Researcher: The target is a Thermoplasma protein related to MoaD, which is involved in molybdopterin synthesis. Where does our nanobody sit on it?

Target sequence: MRCVQMDVTVKYFAYYRERVGKDSEKIQLDQGKRISDLIDMLMARYPGIFNEKNLFVARNYRYADRGEALSDGDVVAIMPHVSGG

Starting nanobody: QLQLVESGGGLVQAGGSMRLSCAASGSISGAIMGWHRQAPGKQRELVAAITDGVRLYDDSVKGRFTISRDNTKNTVYLQMNSLKVEDTAVYYCARFDKGKPPPGFYWGQGTQVTVSS

Here is the predicted structure of the unmutated complex.
Amino acid sequence: MRCVQMDVTVKYFAYYRERVGKDSEKIQLDQGKRISDLIDMLMARYPGIFNEKNLFVARNYRYADRGEALSDGDVVAIMPHVSGG
Amino acid sequence: QLQLVESGGGLVQAGGSMRLSCAASGSISGAIMGWHRQAPGKQRELVAAITDGVRLYDDSVKGRFTISRDNTKNTVYLQMNSLKVEDTAVYYCARFDKGKPPPGFYWGQGTQVTVSS
């Protein structure tokens, strides 16, 4: 048992889902880790797919700041920022 | 200049265990480190990655492989249990550098892991 570990489900949408090639995956994090820590790992996992400035992130179906802490069982949606310019 | 040196590879029977080590020439504190593998005729693929407090595993190795790090020794480890013939590959230690566009990897030379049936 790892009381200090949590699992977070990442869901990919639109362009990111196509480039990643899967709908979702689970990531293990120590307690106290934030959305930004998760994004850093995803950038290493899928190099060249994510642009941190163009990411739109939702936590449990609500917009979330990258500094927001994660909790066990959280669902984090990763989607491209809609851009008209 | 950063250097990554893998060790611990070799021949092992299916069902066996093996531990790989990756010694870095500089500090790995705060870095995103990982293990990738490449079987003959296949693309190099991520096996596991680790930061200070975040770990990720490819689905094919979850529950069997454990990545860990020792920042005081600048070393990353991959404990491989319940090895299968399909785990046969050259295993590369990697550091992901997100600080420059485009982000990229620093790679070690690789260590061969061969799993016999």

Modeller: Mainly on the target's helix from D37 to R45 and its strand from K26 to D30, numbering each chain sequentially rather than by an antibody scheme. The binder's CDR2 lies along that strand and against the helix, which CDR1 and CDR3 also reach. All structures and binding effects here are computed predictions, not measurements.

Researcher: Is the L56→M variant a weaker or stronger partner for the target?

Modeller: Weaker than its parent, the best design so far, by prediction. In CDR2, L56 rests against the target's I27, M41 and R45, whereas the methionine variant cannot be placed reliably. A branched side chain may fit better than a longer, flexible one.

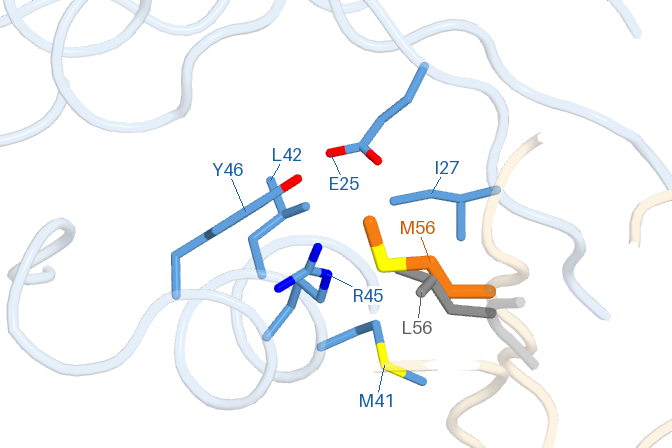
L56→M near target I27, M41 and R45, with the old side chain gray, the new one orange and target residues blue. Each close-up shows one of several predicted models, with close polar atoms joined by dashes; some don't hold up in repeat predictions, and the text doesn't count them.

Researcher: Sort D58→W into one of three bins: stronger binder, weaker binder, or no change.

Modeller: A much weaker binder, as modelled. D58 in CDR2 forms a salt bridge with the target's R45. Tryptophan cannot supply that negative charge, which may be why no dependable binding arrangement emerges.

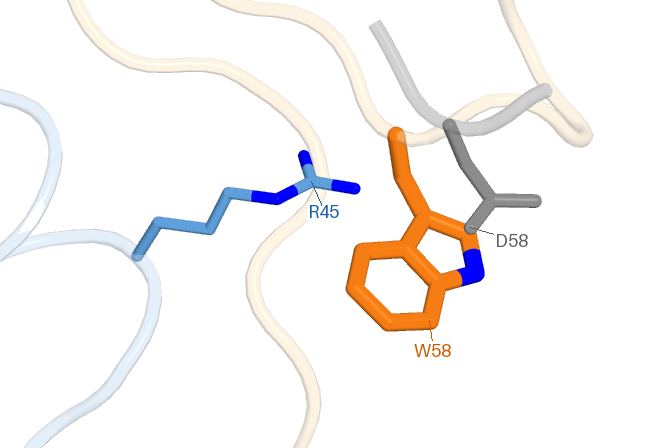
D58→W beside target R45.

Researcher: How would you characterise the impact of F105→T on the bound state?

Modeller: Its predicted stability is essentially unaltered, so the parent stays. F105 in CDR3 only grazes the target's A44 and P47, and threonine makes no lasting contact. Binder I32 and F96 also lose their packing on target D40 and M43 respectively, at no evident cost.

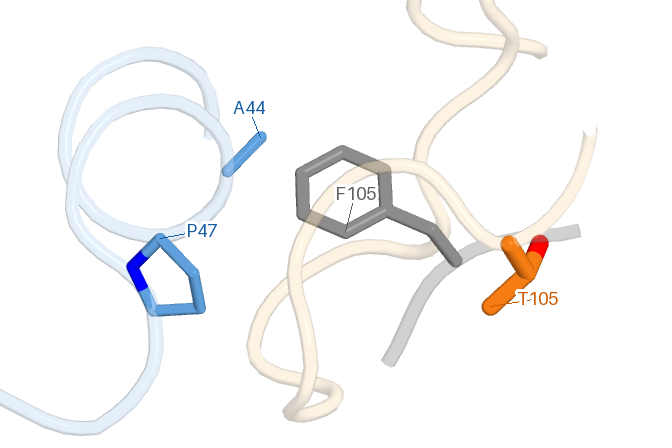
F105→T with target A44 and P47.

Researcher: Is D52→E a neutral change as far as binding goes?

Modeller: No, it's predicted to be detrimental. D52 in CDR2 has a hydrogen bond, involving backbone, with the target's K33. Glutamate keeps the charge, yet the variant's placement becomes uncertain, suggesting that length matters here.

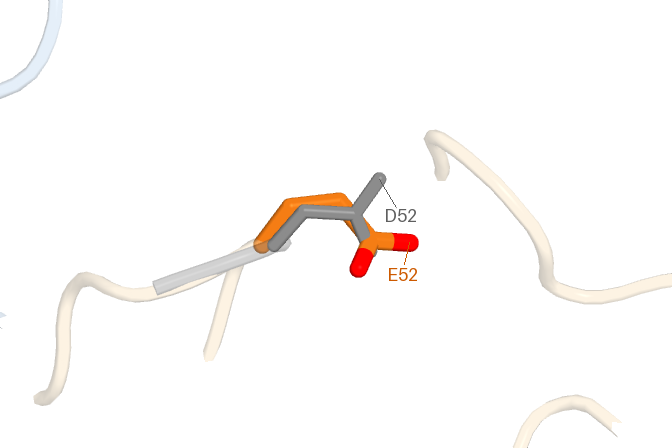
D52→E, with no target residue close enough to draw.

Researcher: Does V54→F compromise binding relative to the parent?

Modeller: Yes, severely, in the prediction. V54 in CDR2 nestles against the target's hydrophobic L29 and M41. With phenylalanine there is no convincing complex, probably because the ring is too large for that space.

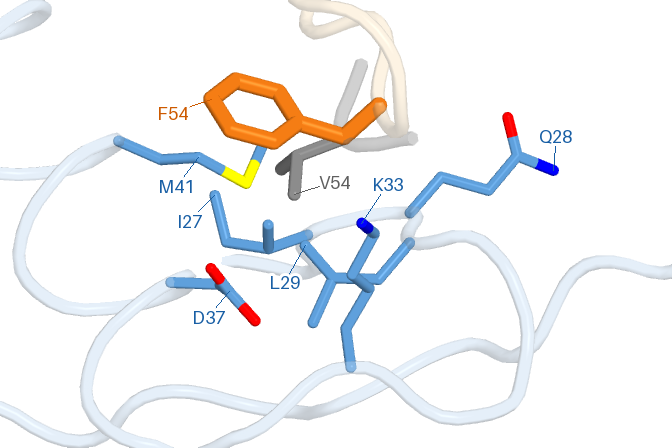
V54→F among target residues including L29 and M41.

Researcher: Does T51→S make a weaker or stronger partner?

Modeller: Stronger, the prediction says, and this variant becomes the parent. Either residue at this CDR2 position only brushes the target's M41. Elsewhere, binder I32 gains packing on target M41 and binder K98 a salt bridge to target E52, while binder R55 loses its backbone hydrogen bond with target Q28. Removing a methyl group may let the loops settle differently, but the local contact doesn't explain the gain.

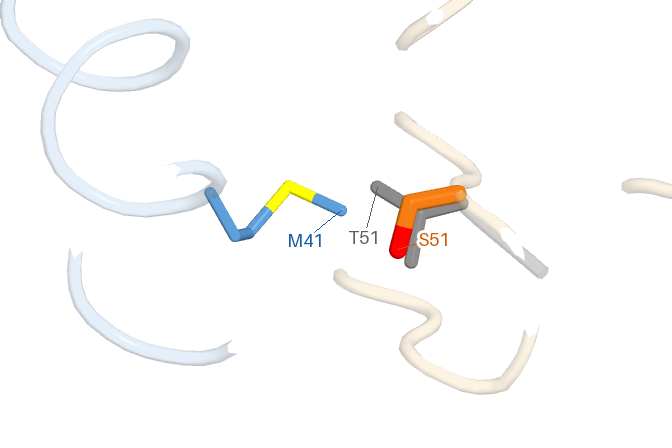
T51→S near target M41.

Researcher: Which bin does F105→L go in: stronger, weaker, or no change?

Modeller: No real change in computed binding, so F105 stays. In this parent its ring lies against the target's P47. Leucine gives up that contact, while the backbone bond between binder R55 and target Q28 returns. As with threonine, the ring seems dispensable.

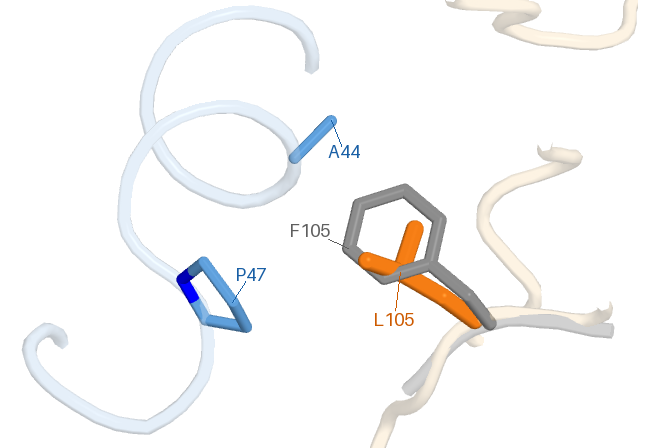
F105→L with target A44 and P47.

Researcher: What does G53→T do to the bound state?

Modeller: It is predicted to be greatly destabilised. G53 in CDR2 shares a backbone-to-backbone hydrogen bond with the target's D30, and the threonine variant finds no reliable position. Glycine may allow a close approach or backbone shape that threonine cannot.

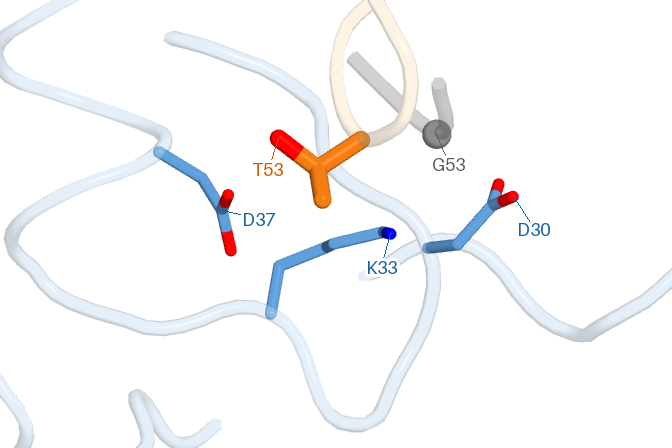
G53→T laid onto the parent's pose, with target D30, K33 and D37.

Researcher: Is G99→T neutral for binding?

Modeller: Yes, about neutral as modelled, and it isn't kept. Neither glycine nor threonine at this CDR3 position touches the target consistently, so there is presumably little to gain or lose.

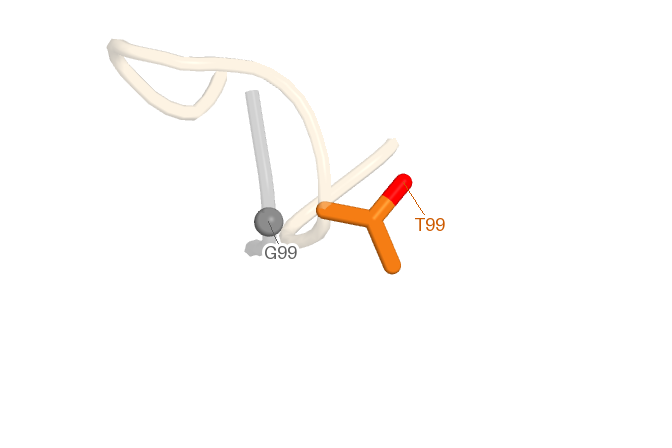
G99→T, with no target residue near enough to show.

Researcher: Does G104→W compromise binding relative to the parent?

Modeller: No, it's a predicted improvement, and it joins T51→S in the parent. G104 in CDR3 has no stable contact, whereas tryptophan packs against the target's A44 and hydrogen-bonds to its backbone. The indole offers both a broad nonpolar face and a hydrogen-bond donor, which plausibly suits this end of the helix. Binder D59 also gains a salt bridge with target K22, while binder F105 loses its packing on target P47.

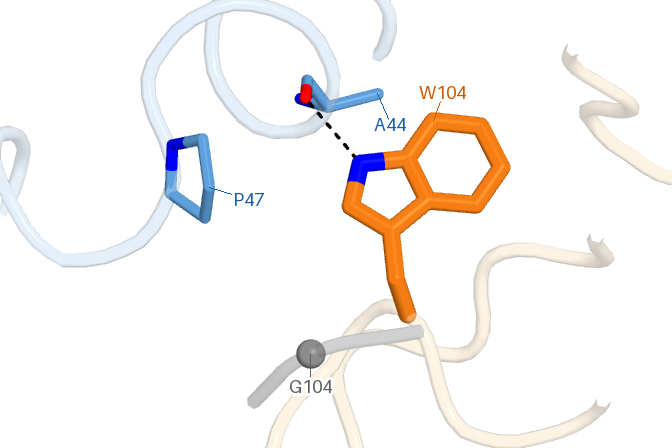
G104→W with target A44 and P47.

Researcher: Is the G53→I variant a weaker or stronger partner?

Modeller: Far weaker, by prediction. The parent's backbone bond to target D30 gives way to an uncertain complex. Isoleucine fares like the polar threonine, so polarity is unlikely to be the issue.

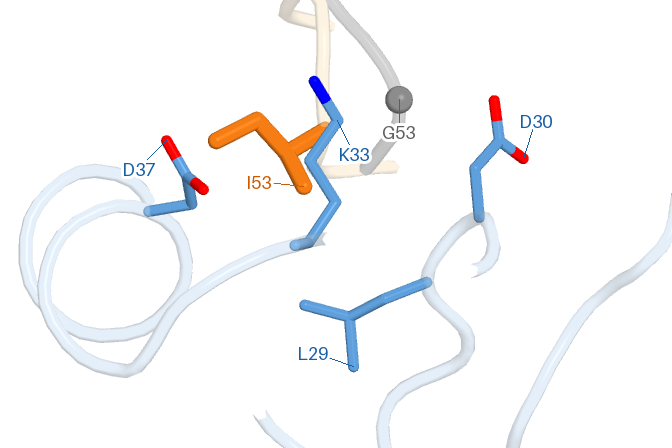
G53→I laid onto the parent's pose, with target L29, D30, K33 and D37.

Researcher: Sort A49→L: stronger binder, weaker binder, or no change.

Modeller: A much weaker predicted binder. A49 in CDR2 touches the target's M41, and leucine reaches its A44 and R45 as well. But binder W104 loses both its packing and its hydrogen bond at target A44, binder D59 loses its bridge to target K22, and binder F105 settles against target A44 and P47. The added bulk seems to displace more valuable interactions than it creates.

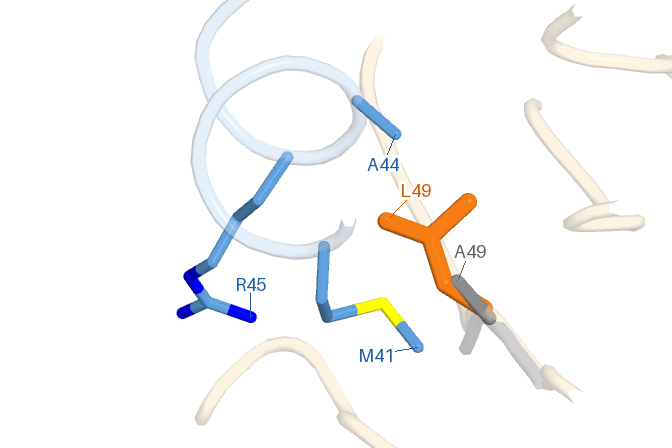
A49→L with target M41, A44 and R45.

Researcher: How does L56→I affect the bound state?

Modeller: Its computed stability is about the same, and leucine stays. Isoleucine meets the same target residues, I27, M41 and R45. Taken with methionine, this suggests that the patch prefers a branched hydrophobic side chain, wherever the branch falls.

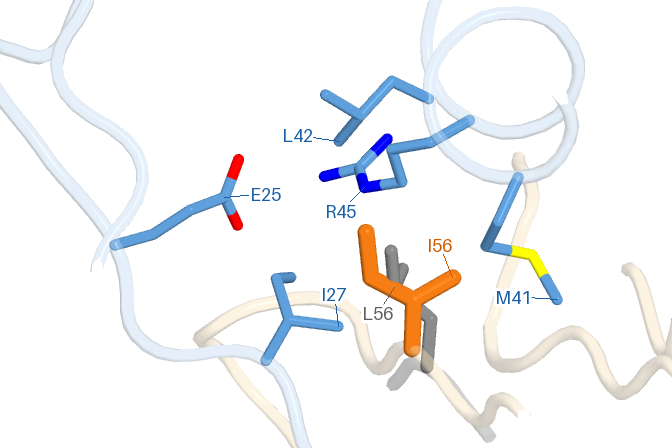
L56→I among target residues including I27, M41 and R45.

Researcher: Is G53→Y a neutral change?

Modeller: No, it's expected to be highly detrimental to binding. Where glycine pairs with the backbone of target D30, tyrosine yields no trustworthy arrangement. Unlike threonine and isoleucine, it doesn't branch next to the backbone, so the shared problem is probably added bulk or the loss of glycine's flexibility.

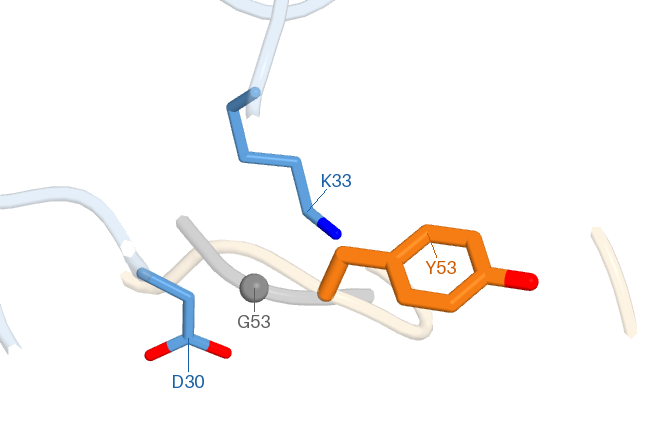
G53→Y with target D30 and K33.

Researcher: Does V54→A compromise binding compared with the parent?

Modeller: Yes, heavily, as modelled. Alanine still touches the target's L29 and M41, but binder A49 loses its packing on target M41 and binder D59 its bridge to target K22. Binder K98 gains contact with target M43. Alanine probably underfills a space that phenylalanine overfills.

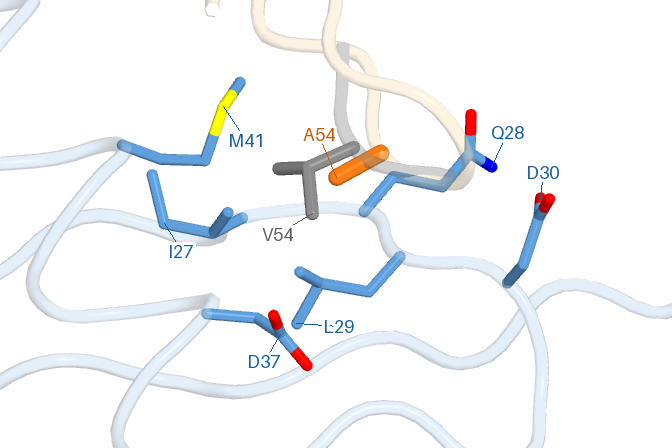
V54→A among target residues including L29 and M41.

Researcher: Is the R55→S variant a weaker or stronger partner?

Modeller: Much weaker, the prediction indicates. In the parent, R55 in CDR2 only skims the target's Q5, Q28 and D30, yet the serine variant has no well-defined placement. Those light contacts don't explain so large a loss. Charge may contribute, since R55 forms a salt bridge with target D30 in the starting design.

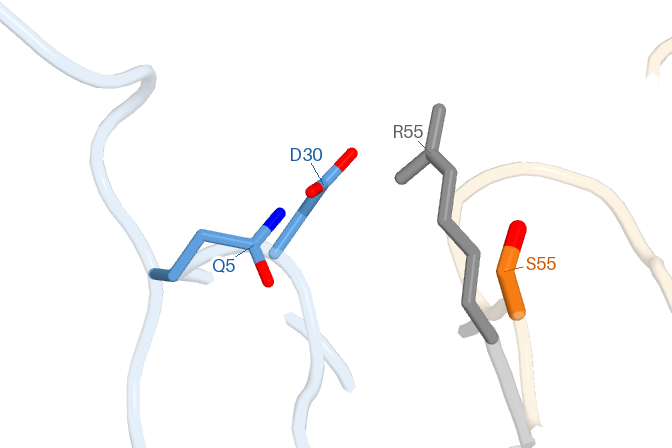
R55→S with target Q5 and D30.

Researcher: Which design comes out best overall?

Modeller: The one carrying T51→S and G104→W. It is predicted to bind far better than the start, with moderate confidence in its modelled interface.

Final sequence: QLQLVESGGGLVQAGGSMRLSCAASGSISGAIMGWHRQAPGKQRELVAAISDGVRLYDDSVKGRFTISRDNTKNTVYLQMNSLKVEDTAVYYCARFDKGKPPPWFYWGQGTQVTVSS

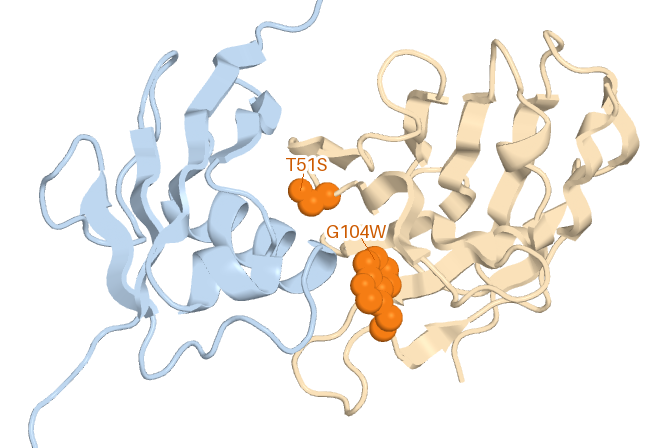
The whole final complex, target pale blue and binder pale orange, with the binder's S51 and W104 side chains as orange spheres.

Researcher: What does this target want from a binder?

Modeller: The predictions favor a closely fitted CDR2: small A49, medium-sized V54 and leucine or isoleucine at 56 around the target's M41, with G53 against the backbone of target D30. They prefer serine to threonine at binder position 51, aspartate to glutamate at 52 and arginine to serine at 55, plus an acidic D58 facing target R45.

In CDR3 they favor W104, for packing and hydrogen bonding at target A44. Binder I32, L46 and F96 also cover the helix, and binder D59 and K98 add salt bridges, though no variant tests these positions. Binder positions 99 and 105 tolerate the edits tried.

The predictions argue against adding bulk at binder positions 49 or 53, resizing V54 in either direction, placing methionine at 56, or giving up the charged side chains at 55 and 58.